User: An arginine on a target loop meets a cluster of acidic side chains from my 70-residue minibinder. The target is a MAE_28990/MAE_18760 family HEPN-like nuclease from Burkholderiales.

Target sequence: MKIRTLDDLVASIDSELAWRRRELHNFKGAVVNGRPSLLPHFCRASVLLAYSHWEGFVKNTCLAYVEYVSRKKLPFDQLSTNFVALACMRALKEAGQSRSPLPYIQLIDFLRLNGTENSRVPFKDVVDTESNLSSEVLQKLLLALGIPIDNTFILKKQFIDRNLLKTRNEIAHGERTEVSEELASEIFSQVESLLQGFKIAVENAAAQRLFERNPLL

Starting binder: MFDEEDKQQIIQAAQIIGVGENLSPSTAIELYGYLLELLEQVVDPDDEIYQAFKEKYEELVEEDDDDDDD

A model of the two together, with the target as the first chain:
Amino acid sequence: MKIRTLDDLVASIDSELAWRRRELHNFKGAVVNGRPSLLPHFCRASVLLAYSHWEGFVKNTCLAYVEYVSRKKLPFDQLSTNFVALACMRALKEAGQSRSPLPYIQLIDFLRLNGTENSRVPFKDVVDTESNLSSEVLQKLLLALGIPIDNTFILKKQFIDRNLLKTRNEIAHGERTEVSEELASEIFSQVESLLQGFKIAVENAAAQRLFERNPLL
Amino acid sequence: MFDEEDKQQIIQAAQIIGVGENLSPSTAIELYGYLLELLEQVVDPDDEIYQAFKEKYEELVEEDDDDDDD
Repeated sequence: MKIRTLDDLVASIDSELAWRRRELHNFKGAVVNGRPSLLPHFCRASVLLAYSHWEGFVKNTCLAYVEYVSRKKLPFDQLSTNFVALACMRALKEAGQSRSPLPYIQLIDFLRLNGTENSRVPFKDVVDTESNLSSEVLQKLLLALGIPIDNTFILKKQFIDRNLLKTRNEIAHGERTEVSEELASEIFSQVESLLQGFKIAVENAAAQRLFERNPLL
Repeated sequence: MFDEEDKQQIIQAAQIIGVGENLSPSTAIELYGYLLELLEQVVDPDDEIYQAFKEKYEELVEEDDDDDDD
């Protein structure tokens, strides 16, 4: 589905959220009903599954938002600075490889003289969660997309970094990290909250037109 | 040691997660590897669910094998 309207964006995010919530809910049921012999295994798997859904949701929701913005083809002078930077990323990388300031000068002159030209923001493969979605990586991503950092994410920094990411990394590295039923239950609850909060943050950024240079507040 | 009821719960857990979903490749490698270790203890190597997870796991490992050096 091409993401052209706000309704398209909301529908895309809702579709992503719906199947991920269903999988998490169903697996939580497997943990709750788990036999004593299996419970340690299911609790450890819960961390891997929950982290994967959190990272996947962030990545795909951000890609949907960038596609939404890209398809508006706003003139450069109407586009927010962060999205201008994304539209110019290739030229910026090429200029950074030069020993001369000339490529930077040419890019700045282009933007100054061609503000009325329609932008072409790339949206395939532009989101990088680094396979390690820490609170710091999340913050960098939100900054790059011009999405305000919600206090909910700030308050969940330790959960994201320690309870979720570090625990996943320990399990992935073959460590004998034990995951209690209490921790597994907390992970399901907190990841659900993170998914909902991220959906709201992206939808609000789109509705408030934060991708524009002078958003209408 | 897993009894018949344990076997059914392991199979059900694997069915809930499934293969071919849009999971993060790095985490999917770990999750599918973990499920394969459990399945190996309760199903024959020729079992359809085991083979599905093994095939997906090997596919992901091949794609993610850029960290190997030396």

How do the two fit together?

Expert: The structures and all effects on binding discussed here are computed predictions, with nothing measured. That arginine is target R35, which forms salt bridges with binder D3, E5 and D6. Along the binder's first helix, Q9 hydrogen-bonds to the backbone of the same target loop, while I10, A13, I16 and I17 cover a nonpolar stretch made of target L38, F42, F27 and L49. The binder's following loop reaches target W19, R20, S52 and E55, and its second helix lies along target H41, A45, L48 and L49.

User: I need a binder at least as good as the starting one. Does the variant with N22G and A28G clear that bar?

Expert: Yes, it is predicted to surpass it. Binder N22, in the loop between the first two helices, rests against target W19 and makes a backbone hydrogen bond to target R20. G22 loses that bond and only grazes W19. In the second helix, binder A28 has no lasting contact, whereas G28 brushes target S52, and binder T27 gains a hydrogen bond to that serine.

Glycine takes little room and allows unusual backbone angles, which may help this segment settle against the target. The mutations come together, so neither can take the credit alone. Both are carried forward.

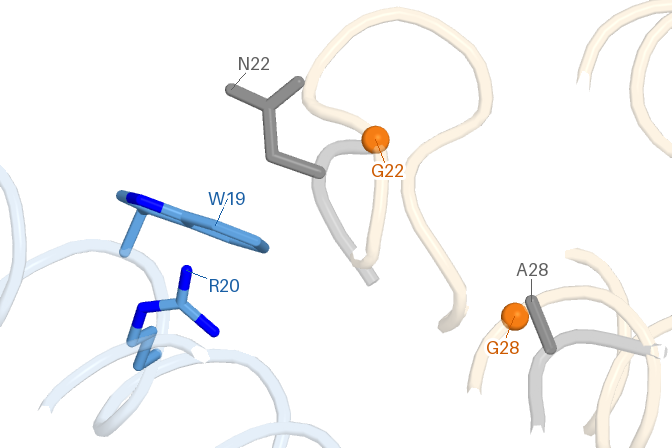
N22G and A28G with target W19 and R20, showing old side chains in gray, new ones in orange and target residues in blue. Here and below, any dashes link polar atoms that lie close in one sampled model; the text follows the consensus of the predictions, so the two can differ.

User: Which direction does affinity move with L39M and D64Y?

Expert: Predicted affinity stays about where it is. Binder position 39 is in the second helix and position 64 in the third, and neither holds a contact with the target before or after mutation. The best design so far keeps only N22G and A28G.

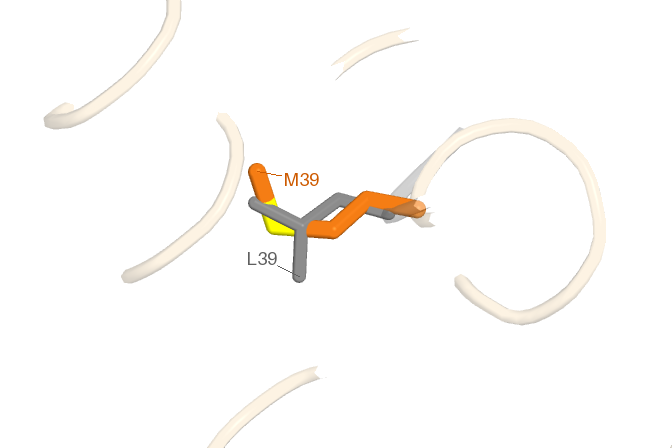
L39M, with no target residue near enough to be drawn.

User: Tell me plainly whether Y34L helps or harms binding.

Expert: It helps, according to the prediction. In the best design so far, Y34 on the binder's second helix hydrogen-bonds to target H41 and R44 and lies against H41, A45 and L48. Leucine keeps only the contact with A45.

The interface also shifts elsewhere. Binder S24 gains a hydrogen bond to target E55, while binder T27 meets target L48 and trades its hydrogen bond with target S52 for one with R168. Binder E30 loses its salt bridge to that arginine, and binder L23 leaves target W19. The smaller side chain may let the helix seat more favorably, though this mix of gains and losses does not establish a cause. Y34L joins the two glycines in the best design so far.

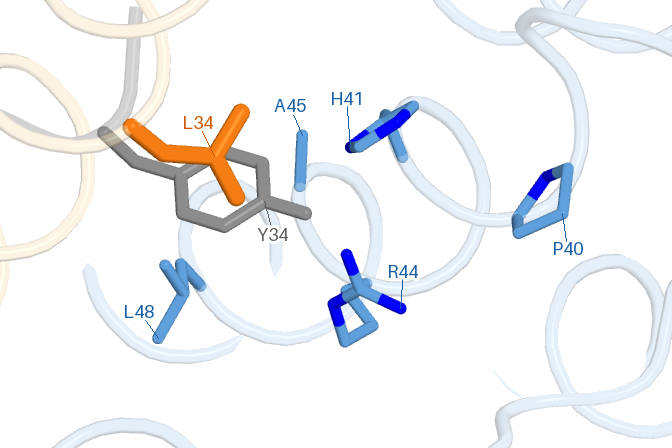
Y34L with target P40, H41, R44, A45 and L48.

User: Can A13P be regarded as beneficial for engaging the target?

Expert: No, it is predicted to be highly detrimental. Binder A13 sits within the first helix, its methyl group against target F42. With proline there, the binder cannot be placed reliably on the target, so there are no new contacts to interpret. Proline lacks the backbone amide hydrogen that a helix uses for bonding, and it plausibly distorts a helix that carries much of the interface. Alanine stays.

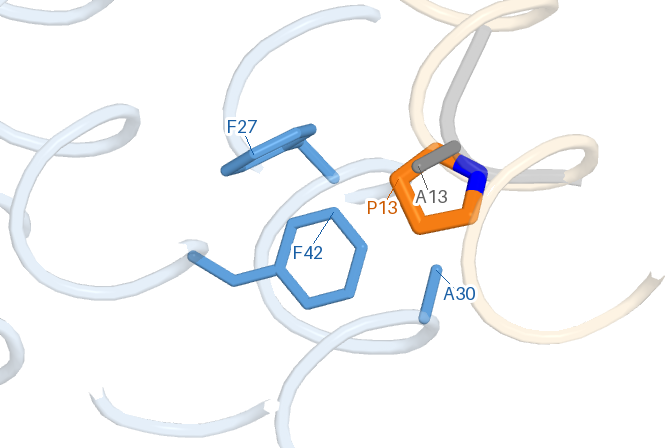
A13P with target F27, A30 and F42.

User: Statement: L31F would impair recognition of the target. True?

Expert: True, predicted recognition is severely impaired. Binder L31, on the second helix, nestles against target A45, L48 and L49. Phenylalanine reaches the same residues, but on the first helix, binder I16 loses target F27 and binder I17 loses target L49. A reasonable inference is that the rigid ring is too bulky for this spot and nudges the neighboring helix away. Leucine is retained.

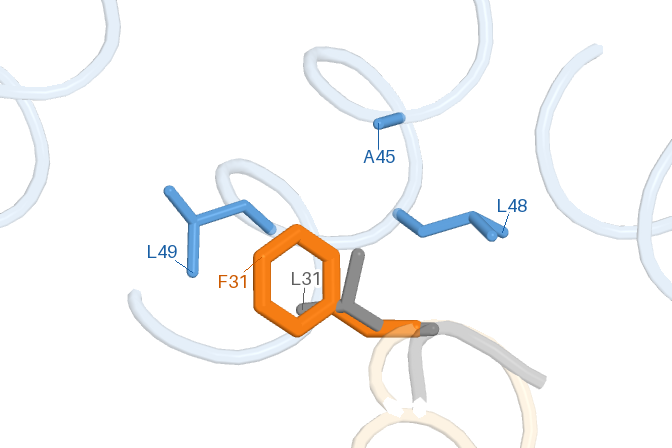
L31F with target A45, L48 and L49.

User: Does Q12E bring about stronger binding than the best design so far?

Expert: No, modelled binding is about equal. Although binder Q12 is on the first helix, it has no regular partner on the target, and neither does glutamate. The added negative charge appears to matter little here, and the mutation is not kept.

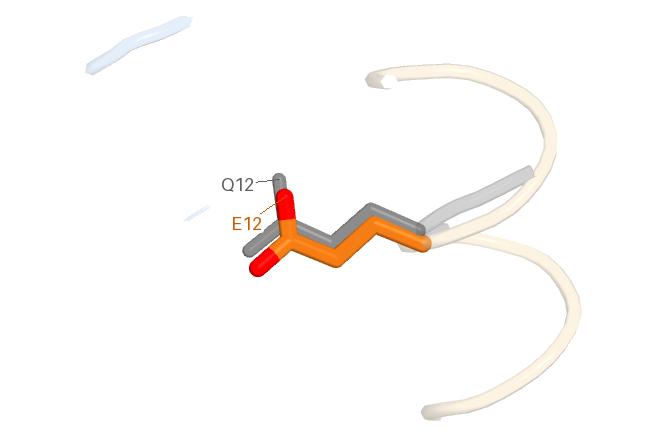
Q12E, with no target residue within drawing range.

User: Is the A52S variant at least as good as the best design so far?

Expert: Yes, it roughly matches it in predicted binding. Binder position 52 is in the third helix, where neither alanine nor serine engages the target. The added hydroxyl brings no evident gain, so the binder keeps A52.

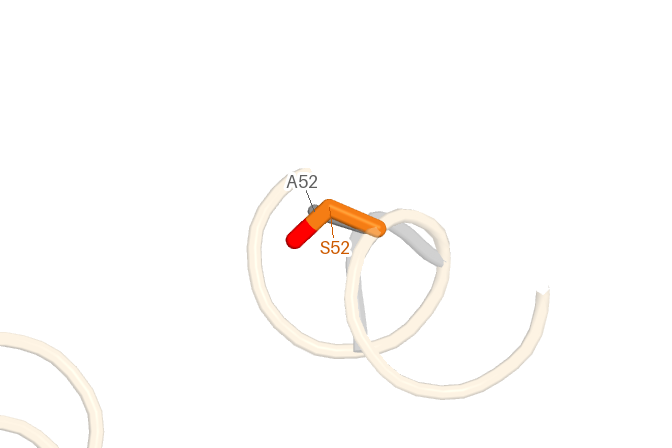
Binder mutation A52S, with no target residue close enough to show.

User: Which way does affinity go with P25L?

Expert: It is expected to stay put. Binder P25 lies at the start of the second helix, a place where proline is generally easy to accommodate. Neither it nor leucine makes a persistent contact with the target, and the mutation is not carried forward.

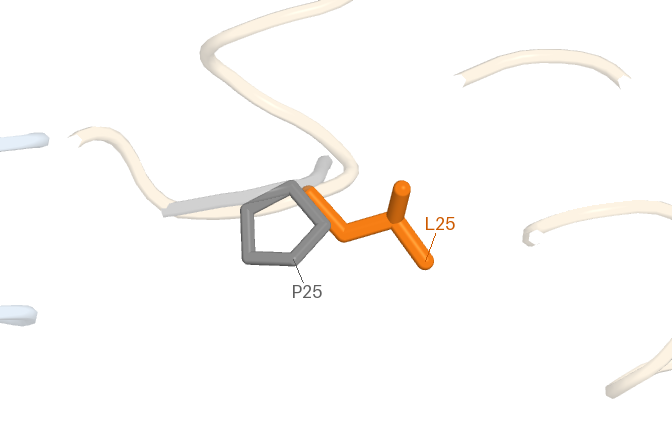
P25L, with no target residue near enough to appear.

User: Does M1S help or harm?

Expert: Neither, really, in the prediction. This is the binder's first residue, in the loop ahead of the first helix. Neither the long nonpolar methionine nor the small polar serine settles onto the target, so the best design so far is unchanged.

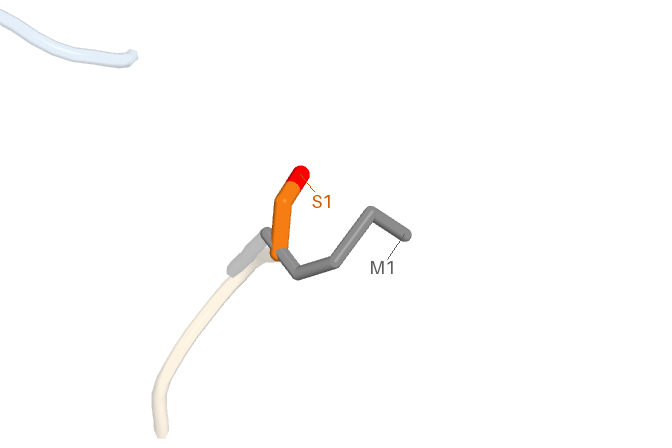
M1S, with no target residue close enough to be drawn.

User: Would you count Q9V as beneficial?

Expert: No, it is strongly detrimental to computed binding. Binder Q9 reaches from the first helix to hydrogen-bond with the backbone of target N33 and R35, and it also lies against target G34, R35, L38 and F42. Valine keeps the nonpolar contacts with L38 and F42 but lets go of the loop. Binder I17 also loses target L49.

Valine is short and has no side-chain amide, so the likely cost is the missing polar hold on the target's backbone. Glutamine stays.

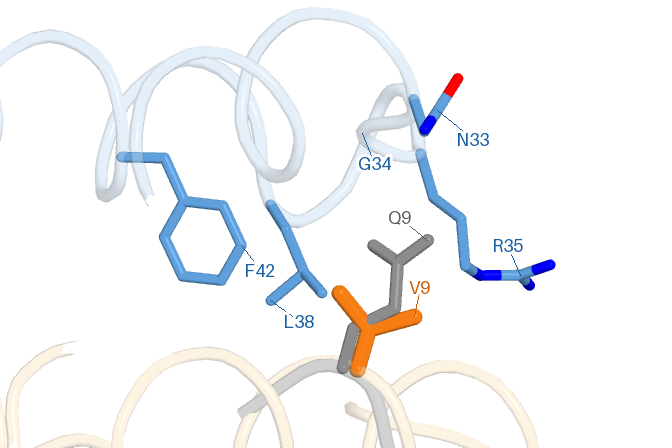
Q9V with target N33, G34, R35, L38 and F42.

User: Suppose I claim that A13P together with P25L impairs recognition. Is that true?

Expert: True, and by a wide predicted margin. Before mutation, binder A13 touches target F42 and binder P25 has no stable partner. Afterward, no dependable bound arrangement emerges. Since P25L alone changes little and A13P alone is very damaging, the new proline in the first helix is the probable cause. Neither mutation is kept.

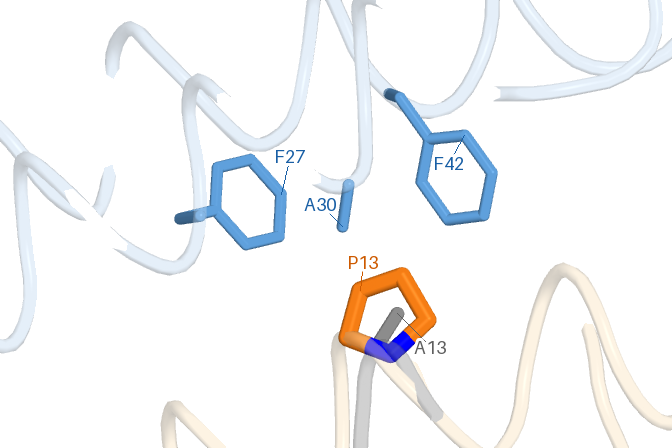
A13P with target F27, A30 and F42.

User: Do F2L and A13P together give stronger binding than the best design so far?

Expert: No, predicted binding weakens greatly. Binder F2, in the opening loop, normally leans on target L38, and binder A13 on target F42. This variant's position on the target is too uncertain to say what either replacement touches. A13P is enough to account for the drop, which leaves the effect of F2L itself unknown. Both are set aside.

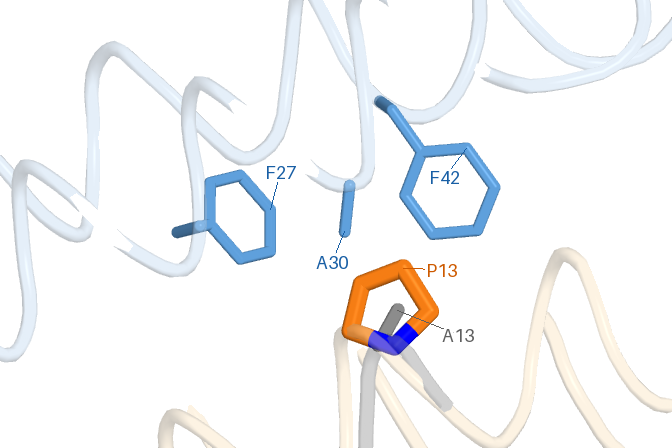
A13P, shown with target residues F27, A30 and F42.

User: I still need to match the best design so far. Does I16T clear that bar?

Expert: No, it is predicted to fall short. Binder I16, on the first helix, lies against target N26 and F27. Threonine touches both as well, although binder I17 loses target L49. Threonine is smaller and puts a hydroxyl where isoleucine offers hydrocarbon, so it probably makes a poorer partner for the ring of target F27. Isoleucine is retained.

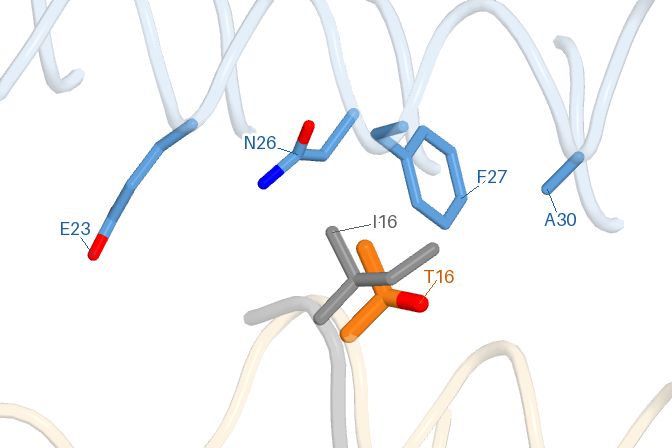
I16T with target E23, N26, F27 and A30.

User: Where does affinity move with I17V plus P25L?

Expert: Essentially nowhere, as modelled. Binder I17, on the first helix, touches target F27 and L49, while the shorter valine reaches only F27. Binder position 25 stays out of the interface with either residue.

This suggests that the contact with L49 is dispensable at position 17. Its loss alone is therefore unlikely to explain the declines with L31F, Q9V and I16T. With no gain, neither mutation is adopted.

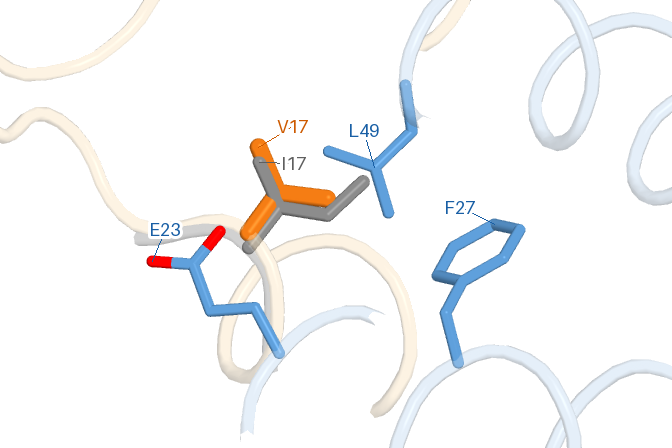
I17V with target E23, F27 and L49.

User: Plainly, does I11L with A13P help or harm?

Expert: It harms predicted binding badly. Both positions are in the binder's first helix, where I11 makes no sustained contact and A13 meets target F42. The variant has no trustworthy placement on the target, just as with A13P alone. I11L does not rescue it, and its own effect cannot be separated out. The best design so far stands.

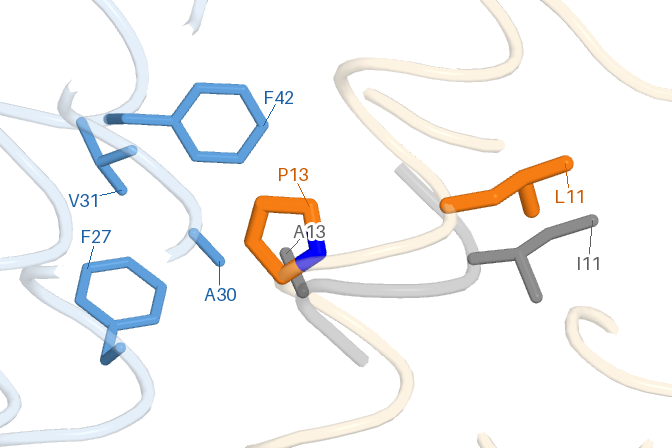
A13P and I11L with target F27, A30, V31 and F42.

User: Can D69N be called beneficial for engaging the target?

Expert: No, it is computed to be inconsequential. Binder D69 lies in the acidic tail, and neither aspartate nor asparagine keeps in touch with the target. Removing this one charge seems to leave the interface undisturbed, and the mutation is not kept.

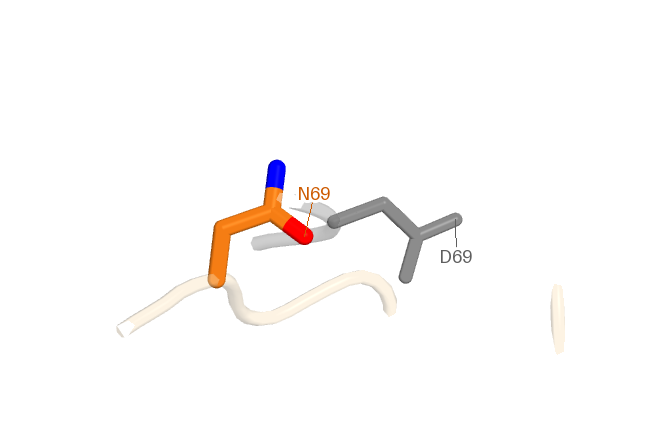
D69N, with the old binder laid onto the new pose and no target residue near enough to be drawn.

User: Statement: A13P with E37D would impair recognition. True?

Expert: True, recognition is expected to suffer greatly. Binder E37, on the second helix, has no consistent target partner, while binder A13 rests on target F42. With both mutated, the bound arrangement is again unreliable. The proline is the likely reason, so this says little about E37D alone. Neither is carried forward.

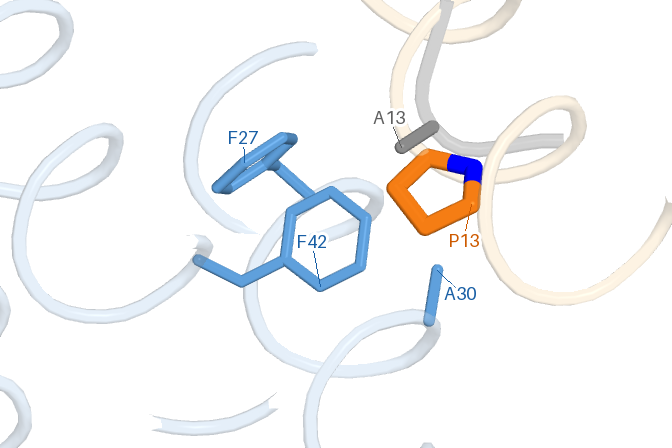
A13P alongside target F27, A30 and F42.

User: Which design comes out best overall?

Expert: The one carrying N22G, A28G and Y34L. Its predicted binding is far better than that of the starting design, and its interface is modelled with confidence.

Final binder: MFDEEDKQQIIQAAQIIGVGEGLSPSTGIELYGLLLELLEQVVDPDDEIYQAFKEKYEELVEEDDDDDDD

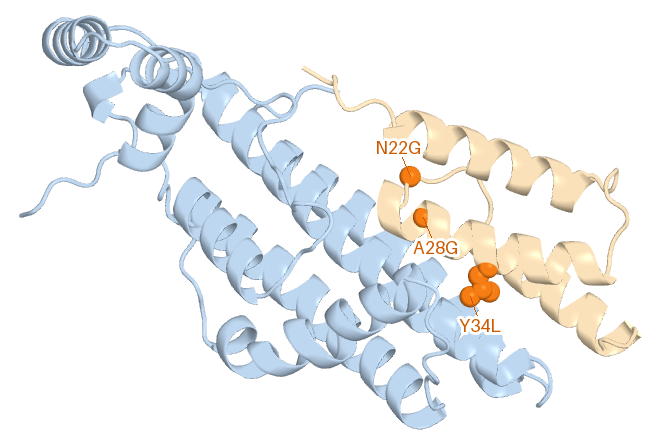
The whole final complex, with the target pale blue, the binder pale orange and the side chains that differ from the start as orange spheres.

User: What does this target want from a binder?

Expert: The predictions favor an unbroken first helix with a polar hold on the target's R35 loop and a nonpolar face against target F42 and F27. That means glutamine at binder position 9 to reach the loop's backbone, helix-friendly alanine at 13, and isoleucine over threonine at 16. Position 17 appears to accept isoleucine or valine. Binder D3, E5 and D6 pair with target R35, though no variant tests their contribution.

On the second helix, the predictions favor moderately sized aliphatic side chains: leucine at binder 31 against target A45, L48 and L49, and leucine at 34 beside target A45. They also favor glycines at binder 22 and 28, taken as a pair. Between these, binder S24 hydrogen-bonds to target S52 and E55, and binder T27 to target R168.

The mutations to avoid are proline at binder 13, valine at 9, threonine at 16 and phenylalanine at 31, along with a return to tyrosine at 34. Variants that change only positions away from the interface leave predicted binding about the same.